Interviewer: The target is a type II toxin-antitoxin system VapC family toxin from Treponema sp., and the binder is a 74-residue minibinder.

Target sequence: MKYLVDSQTVIDFFNGKTELLHLFDDTENIYISAMSVGVLYEKVLCADDSEKKIKICKDFCQFLNVLPVDEAVAEKYAELKNIYESVDSALLWLCATAIVNDLVLVSSNPETSKVKETVSKKF

Starting binder: SEEEEKSKEMMKLRKEFWREMLDEIEKIHERRGGHSHEHGDFDDFDEWFDAFIDLLDPLEDIIDRFLRLMEELQ

Structure prediction before any mutation:
């Protein structure tokens, strides 16, 4: 299985969420959107000793497969937003990324179940 | 082929990395008297983000070691 994780899942992993053990047993590759990487970097850049910490964070991200937000993802996002007008836009960007790249979305966002086109897995 | 063997070894290293990261994360939380933490387990969302940031330093050596191993394969 190939999984797309969001920033919340990465942070939960660092915080010791044991249910994520099954994710690592089940996959060879873990994918993340560049938008989600941006969320991680945003917080790290505000921390004390941010130059060192951002370097560590960038090195950690090399073990993830970072996916761009390209035109195919943007078109899928727009299609989803027109269908799911009330669903959070950040979630729809993740759903679009997962659909375009044929990935299973791993997210704790409860609205994930509202987007029928997205294959998702909860831990 | 030589490329296929490098790809398989690279995937093996990535799996070993995740296992060692998880093991060390669990040890750190045990020493701090902690529990498994989710976004919803924190009363303060800034504290939840800060916990992630606070783990970067103690995990640096694992990250650096596996990054060097991956570079040697290339």
């Amino acid at each position: 299985m190939k999984y797309l994780v969001d920033s919340q899942t990465v942070i939960d992993f660092f915080n010791g969420k044991t249910e994520l053990l099954h994710l690592f047993d089940d996959t060879e590759n873990i994918y993340i959107s560049a938008m989600s990487v941006g969320v991680l970097y945003e917080k790290v850049l505000c921390a004390d000793d941010s130059e060192k910490k951002i370097k560590i964070c960038k090195d950690f991200c090399q073990f993830l497969n970072v996916l761009p937000v390209d035109e195919a993802v943007a078109e899928k996002y727009a299609e989803l937003k027109n269908i799911y007008e009330s669903v959070d836009s950040a979630l729809l960007w993740l759903c679009a990324t997962a659909i375009v790249n044929d990935l299973v979305l791993v997210s704790s966002n409860p609205e994930t179940s509202k987007v029928k086109e997205t294959v998702s897995k909860k831990f | 082929s030589e490329e296929e063997e490098k790809s398989k070894e690279m995937m093996k290293l990535r799996k070993e990395f995740w296992r060692e990261m998880l093991d060390e994360i669990e040890k750190i939380h045990e020493r701090r008297g902690g529990h498994s933490h989710e976004h919803g387990d924190f009363d303060d969302f800034d504290e939840w983000f800060d916990a992630f940031i606070d783990l970067l330093d103690p995990l640096e050596d694992i990250i650096d070691r596996f990054l060097r191993l991956m570079e040697e394969l290339q």

Designer: Every structure and every effect discussed here is computed, read from predicted models of the binding interface, and none of it is measured.

Interviewer: The first variant has three mutations: tyrosine in place of Leu22, threonine in place of Ile25 and leucine in place of Phe66. How does it fare?

Designer: The modelled interaction gets much weaker, so the starting design stays the incumbent. Leu22 and Ile25 sit on the binder's first helix, Phe66 on its second. Tyr22 keeps its contacts with the target's Phe13 and Leu21 and adds a hydrogen bond to the target's Thr18. Thr25 keeps Phe14 but loses Phe13, perhaps because it is smaller and more polar. Leu66 still meets the target's Phe63.

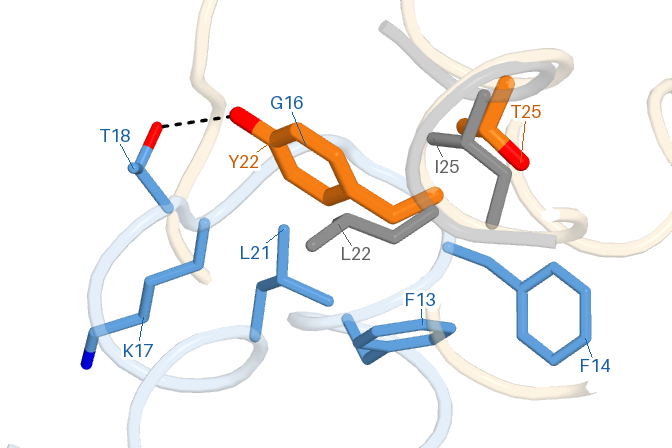
Tyrosine in place of Leu22 and threonine in place of Ile25, near target Phe13, Phe14, Thr18 and Leu21 (old side chains gray, new ones orange, target blue). These views use one predicted model apiece and draw its polar contacts as dashes; only those that persist from model to model count as bonds in the text.

Interviewer: From the starting design again: lysine in place of Met21, leucine in place of Phe49 and glutamate in place of Ile53.

Designer: Together they are predicted to be strongly deleterious, and the incumbent stands. Met21, on the first helix, lies against the target's Phe13 and Phe60. On the second helix, Phe49 touches the target's Ile11 and Lys43, and Ile53 rests among Lys43, Val44, Ala47 and Lys53. The variant's placement is too uncertain to read new contacts. Putting charge at two greasy positions probably contributes.

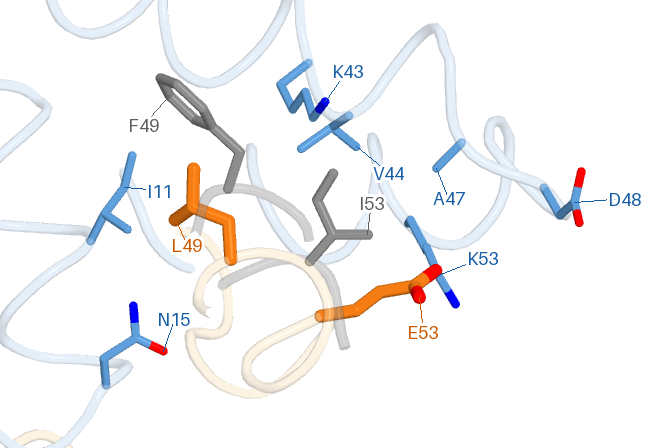
Leucine in place of Phe49 and glutamate in place of Ile53, laid onto the earlier pose near target Ile11, Lys43, Val44, Ala47 and Lys53.

Interviewer: Next, alanine in place of Met11, tryptophan in place of Phe17 and glutamate in place of Leu67.

Designer: This variant is expected to hurt badly, and nothing is carried forward. Before the change, Met11 touches the target's Glu28, Phe17 sits on Phe60 and Phe63, and Leu67 covers Asp59, Gln62 and Phe63. The new arrangement can't be trusted in detail. A plausible problem is Glu67, which would bring negative charge towards the target's Asp59.

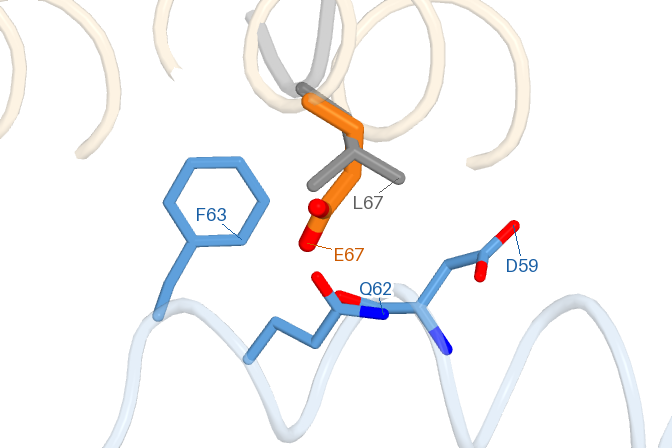
Glutamate in place of Leu67, laid onto the earlier pose near target Asp59, Gln62 and Phe63.

Interviewer: What about methionine in place of Phe17, leucine in place of Ala51, asparagine in place of Leu59 and leucine in place of Phe66?

Designer: The modelled interaction weakens greatly, leaving the incumbent unchanged. Phe17 and Phe66 both lie on the target's Phe63, and Leu59 meets its Phe14; Ala51 only grazes Asn15. No dependable contacts replace them in the model. Losing two aromatic rings and making position 59 polar may all matter, but the effects can't be separated.

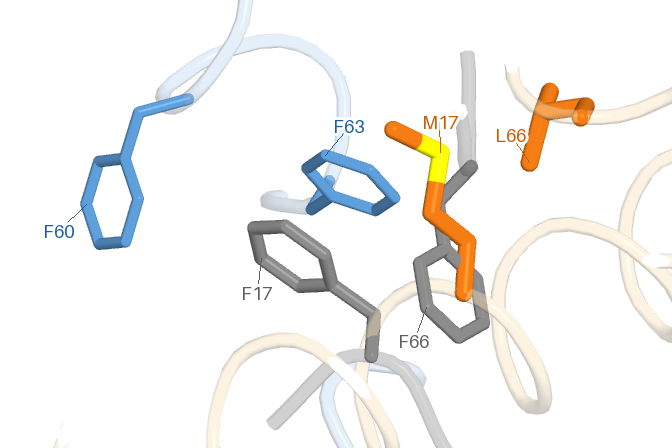
Methionine in place of Phe17 and leucine in place of Phe66, near target Phe60 and Phe63.

Interviewer: Then lysine in place of Phe17, isoleucine in place of Glu26, tyrosine in place of Asp50 and methionine in place of Glu60.

Designer: Predicted to be deleterious, by a wide margin; the incumbent holds. Glu60, on the second helix, forms a salt bridge with the target's Lys52 and also touches Ile56. Methionine has no charge to keep that bridge, and Lys17 gives up the ring that covers Phe60 and Phe63. Glu26 and Asp50 have little or no contact to lose. The variant's own pose is unreliable.

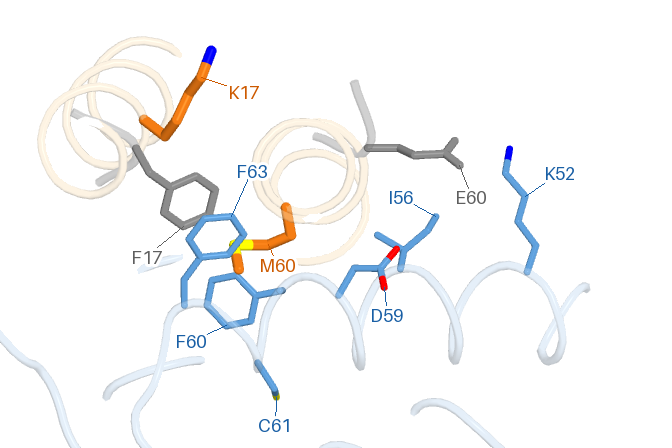
Methionine in place of Glu60 and lysine in place of Phe17, laid onto the earlier pose near target Lys52, Ile56, Phe60 and Phe63.

Interviewer: Now leucine in place of Ile25, alanine in place of Leu56 and isoleucine in place of Asp57.

Designer: A large predicted loss, so the incumbent remains. Leu56 fills a greasy patch formed by the target's Phe14, Val44, Ile56 and Cys57, while neighbouring Asp57 pairs with Lys53. Alanine is probably too small to fill that patch, and isoleucine can't make the salt bridge. The new contacts are too unsure to describe.

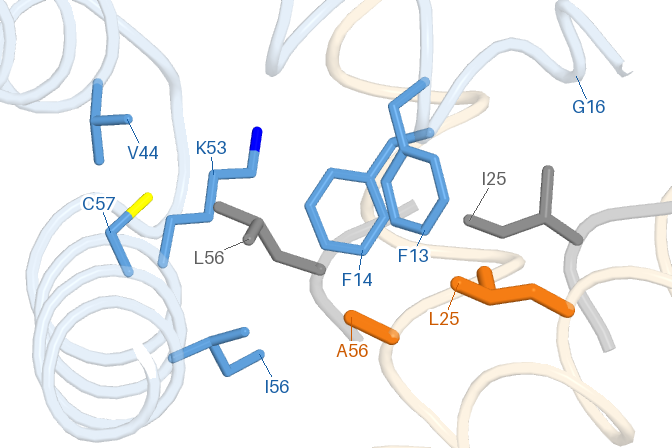
Leucine in place of Ile25 and alanine in place of Leu56, near target Phe13, Phe14, Val44, Ile56 and Cys57.

Interviewer: The next variant has glutamate in place of Lys15, alanine in place of Ser36, valine in place of Leu59 and leucine in place of Ile63.

Designer: It is expected to hurt, and severely; the incumbent stays. In the loop, Ser36 loses its hydrogen bond to the backbone of the target's Gly16. Val59 no longer reaches Phe14, likely because it is shorter than leucine. Leu63 swaps Phe60 for Ile56 and Phe63 while keeping Asp59, so that site looks less suspect.

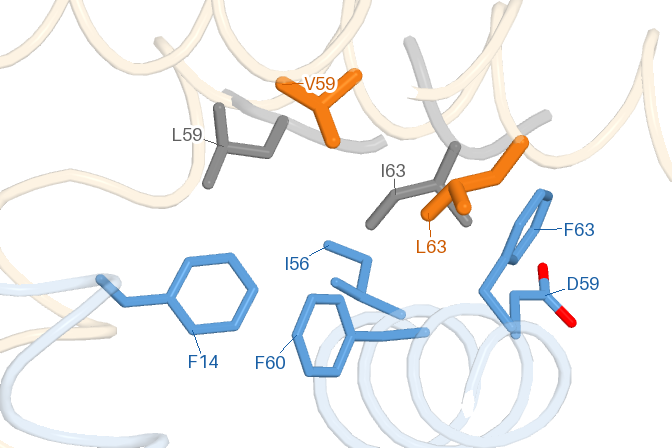
Leucine in place of Ile63 and valine in place of Leu59, near target Phe14, Ile56, Asp59, Phe60 and Phe63.

Interviewer: On the second helix, glutamine in place of Trp48, threonine in place of Phe49 and histidine in place of Glu71.

Designer: This time the modelled interaction gets stronger, and all three mutations join the incumbent. Trp48 touches the target's Gln8 and Ile11 and bonds to Asp12; Gln48 instead hydrogen-bonds to Gln8 and touches Asn15, keeping the backbone bond there. Thr49 retains Lys43 but drops Ile11. Two large aromatic side chains disappear and a salt bridge from Asp46 to Lys43 is lost, so the contacts alone don't explain the gain.

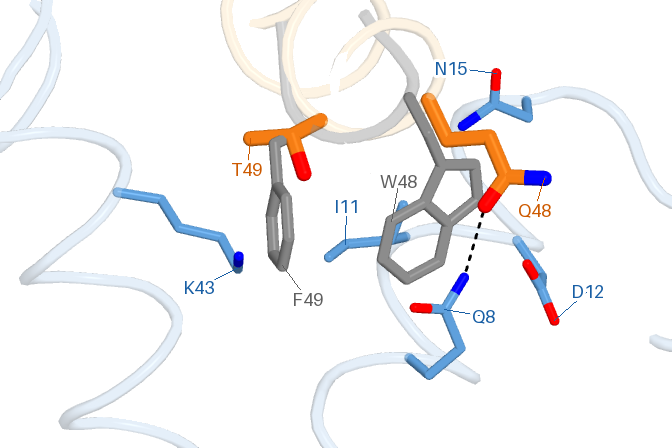
Glutamine in place of Trp48 and threonine in place of Phe49, near target Gln8, Ile11, Asp12, Asn15 and Lys43.

Interviewer: Starting from that new incumbent: glutamate in place of Asp57, valine in place of Ile63, isoleucine in place of Phe66 and asparagine in place of Leu67.

Designer: The set is predicted to be highly deleterious and is dropped. Glu57 keeps the negative charge but loses the salt bridge with the target's Lys53. Val63 loses Phe60, and Asn67 loses Asp59 and Gln62. Shorter or more polar side chains probably leave this end of the second helix less well covered, though no single mutation can be blamed.

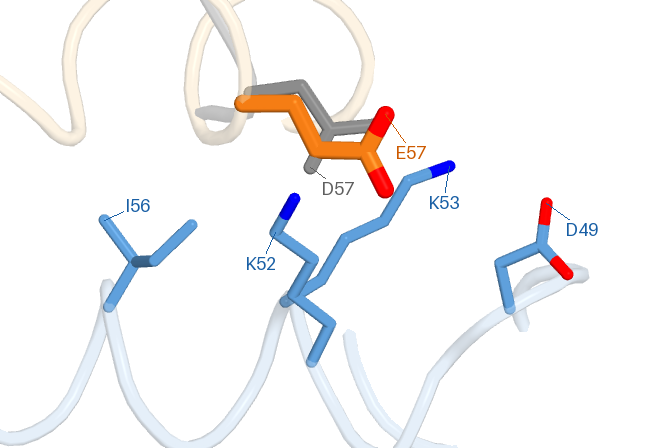
Glutamate in place of Asp57, near target Asp49, Lys52, Lys53 and Ile56.

Interviewer: Aspartate in place of Glu26, tryptophan in place of His29, arginine in place of Ile53 and phenylalanine in place of Leu59?

Designer: Much weaker in the predictions, so the incumbent is kept. Trp29 bonds to the backbone of the target's Asn15 rather than Phe14. Arg53 keeps Val44 and Ala47 but no longer rests against Lys43, and Phe59 still meets Phe14. Gln48 also loses its contacts with Asn15. Arginine's positive charge among target lysines may be unfavourable, but the size of the drop isn't obvious from the contacts.

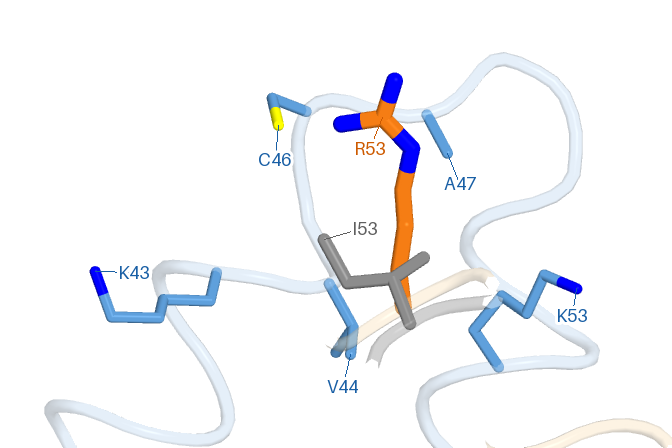
Arginine in place of Ile53, near target Lys43, Val44, Ala47 and Lys53.

Interviewer: Back on the first helix, threonine in place of Arg19, histidine in place of Ile25 and histidine in place of Glu26.

Designer: These are expected to hurt a great deal, and none is retained. Threonine has no charge, so Arg19's salt bridge with the target's Asp25 goes. His25 still touches Phe13 and Phe14 and bonds to the backbone of Phe14, but the binder's His29 loses its own bond there. One polar contact seems to displace another.

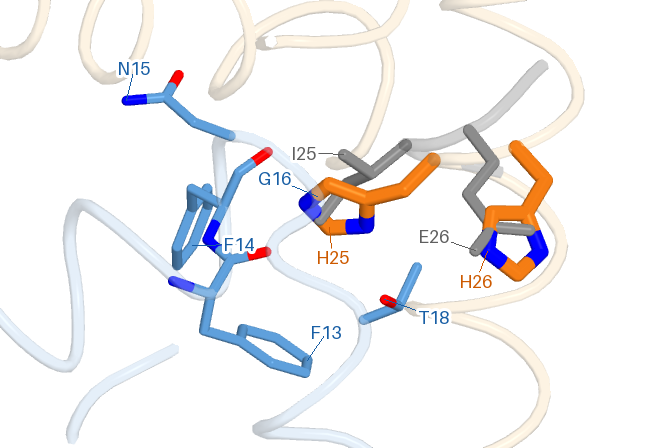
Histidine in place of Ile25 and histidine in place of Glu26, near target Phe13, Phe14, Asn15 and Thr18.

Interviewer: How about alanine in place of Arg32, glycine in place of Ser36 and alanine in place of Phe42?

Designer: Predicted to be neutral, and the incumbent stays as it is. In the incumbent's model, none of these three residues, at the end of the first helix and in the loop, has a steady contact with the target, and neither do their replacements. With so little at stake at the interface, a flat result is unsurprising.

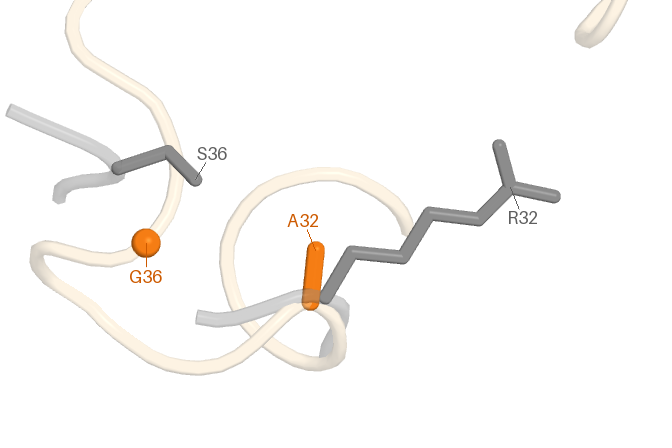
Alanine in place of Arg32 and glycine in place of Ser36, with no target residue close enough to be drawn.

Interviewer: And glutamate in place of Phe17, lysine in place of Gln48 and isoleucine in place of Leu56?

Designer: The modelled interaction collapses to a much weaker one, and the incumbent is unchanged. Phe17 covers the target's Phe60 and Phe63, Gln48 bonds to Gln8, and Leu56 sits among Phe14, Val44, Lys53, Ile56 and Cys57. The variant gives no trustworthy replacement contacts. Glu17, a charge facing two aromatic rings, is a likely contributor.

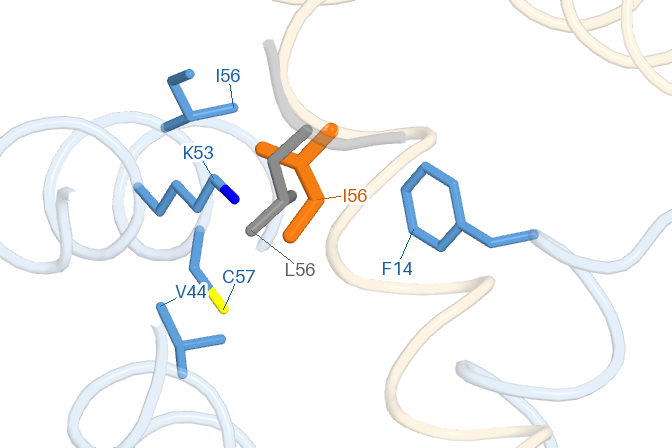
Isoleucine in place of Leu56, near target Phe14, Val44, Lys53, Ile56 and Cys57.

Interviewer: Methionine in place of Phe17, leucine in place of Ala51, methionine in place of Phe52 and leucine in place of Ile53 come next.

Designer: Strongly deleterious, according to the predictions; the incumbent survives. Met52 keeps the target's Phe14 but loses Ile11, Leu40 and Val44, and Met17 loses Phe60. Leu53 and Leu51 hold or add contacts. Replacing two broad rings with flexible methionines probably reduces cover.

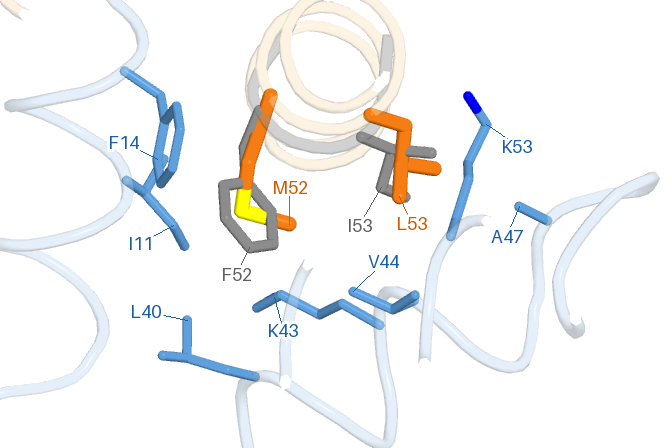
Methionine in place of Phe52 and leucine in place of Ile53, near target Ile11, Phe14, Leu40, Val44 and Lys53.

Interviewer: Now glutamate in place of Arg14, leucine in place of Ile25 and isoleucine in place of Phe52.

Designer: The variant is expected to hurt, though less drastically than many others, and the incumbent stays. Arg14 loses its bond to the backbone of the target's Phe63, and Glu14 lies near Glu28, a like charge. Leu25 keeps Phe13 and Phe14. Ile52 retains only Phe14, plausibly because it is smaller than phenylalanine.

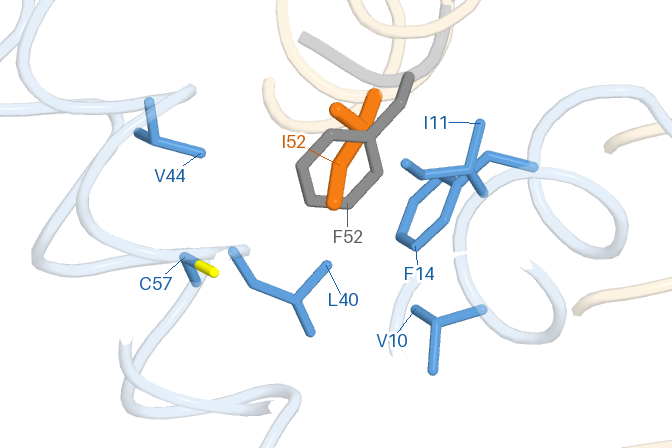
Isoleucine in place of Phe52, near target Ile11, Phe14, Leu40 and Val44.

Interviewer: Valine in place of Phe17, isoleucine in place of Trp18 and glutamine in place of Thr49?

Designer: A heavy predicted loss; nothing changes in the incumbent. Trp18 reaches the target's Phe13, Phe24, Phe60, Phe63 and Leu64, whereas Ile18 keeps only Phe13 and Phe24. Val17 loses Phe60 too. Two aromatic side chains give way to smaller ones, which probably uncovers the Phe60 and Phe63 patch. Gln49 still touches Lys43.

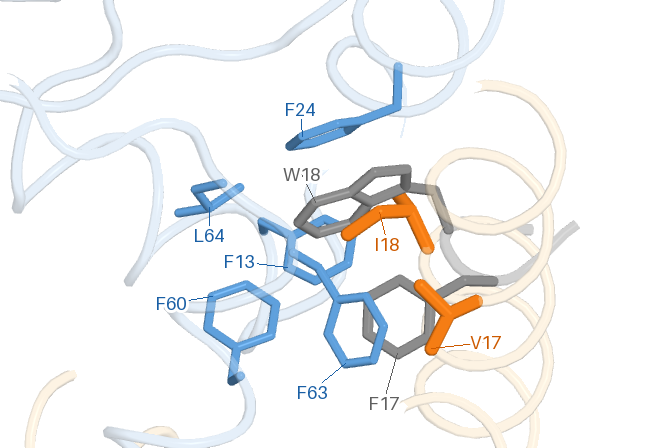
Isoleucine in place of Trp18 and valine in place of Phe17, near target Phe13, Phe24, Phe60, Phe63 and Leu64.

Interviewer: The same region again: phenylalanine in place of Trp18 and histidine in place of Leu22, plus valine in place of Ala51 and leucine in place of Met70.

Designer: Together these are predicted to be beneficial, and all four are carried forward in a new incumbent. Phe18 keeps the target's Phe24, Phe60 and Phe63 and gains Asp25, while losing Phe13 and Leu64. His22 gives up Phe13 but hydrogen-bonds to Asp25. Val51 settles on Asn15, and Leu70 keeps Phe63. A polar partner for Asp25 may help, although the salt bridge from Arg19 to that residue is lost.

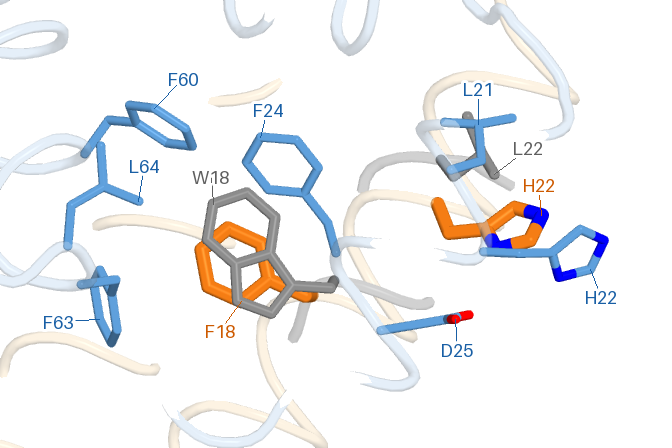
Phenylalanine in place of Trp18 and histidine in place of Leu22, near target Leu21, Phe24, Asp25, Phe60 and Phe63.

Interviewer: With those in place: arginine in place of Met11, isoleucine in place of His22, leucine in place of Ile53 and tyrosine in place of Phe66.

Designer: Roughly no change is predicted, so the incumbent is kept. Arg11 gains a salt bridge with the target's Glu28, as opposite charges allow. Ile22 trades the bond to Asp25 for contact with Phe13 and Phe24. Leu53 loses Lys53 as a side-chain contact, and Tyr66 stays on Phe63. Gains and losses may cancel.

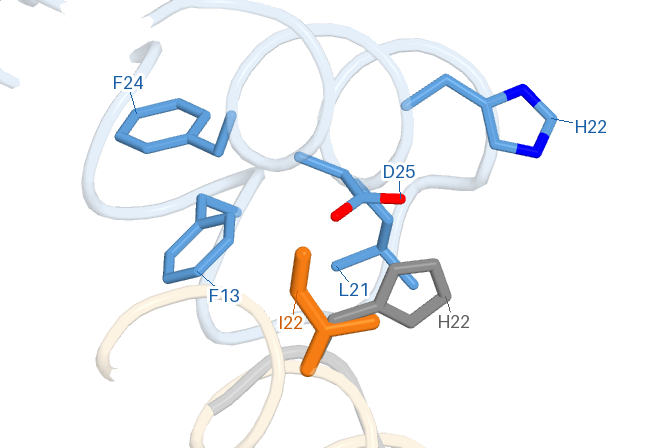
Isoleucine in place of His22, near target Phe13, Leu21, Phe24 and Asp25.

Interviewer: So which design is the overall best?

Designer: It is the incumbent with phenylalanine at 18, histidine at 22, glutamine at 48, threonine at 49, valine at 51, leucine at 70 and histidine at 71. Its modelled interaction is stronger than the starting design's; whether it truly binds is unknown.

Final binder: SEEEEKSKEMMKLRKEFFREMHDEIEKIHERRGGHSHEHGDFDDFDEQTDVFIDLLDPLEDIIDRFLRLLHELQ

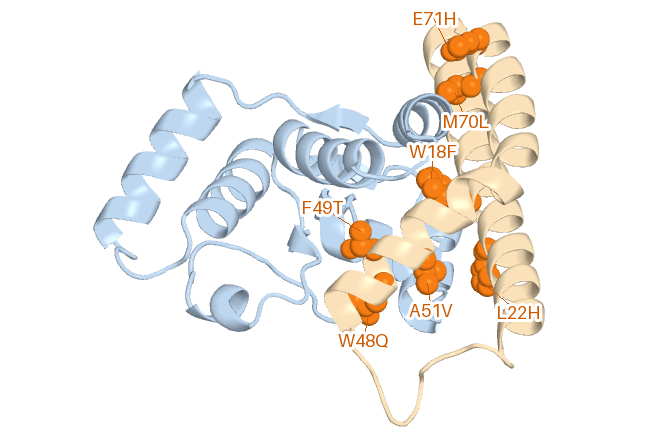
The whole final complex, with the target in pale blue, the binder in pale orange and the side chains that differ from the start as orange spheres.

Interviewer: What does this target want from a binder?

Designer: The predictions favor two helices presenting a greasy face with charges at its edges. On the first helix, positions 17 and 18 should stay aromatic to cover the target's Phe60 and Phe63. Every replacement of Phe17, tryptophan included, falls in a much weaker variant, while phenylalanine at 18 belongs to a stronger one. Ile25 serves Phe13 and Phe14, and no variant that changes it improves. Position 22 is more forgiving: histidine and isoleucine both appear in good company.

On the second helix, Phe52, Leu56 and Leu59 fill the greasy area around the target's Phe14 and Val44, and no replacement there is favored. Leu67 is best left greasy, while position 53 seems to accept leucine but not charge. Asp57 and Glu60 suit the target's Lys53 and Lys52. Positions 48 and 49 need not be aromatic; glutamine and threonine are favored there.

What to avoid is charge on the greasy face, undersized side chains at 52 and 56, and loss of the acids facing the lysines. Since the mutations always come in groups, each of these lessons is a likely reading, not an isolated effect.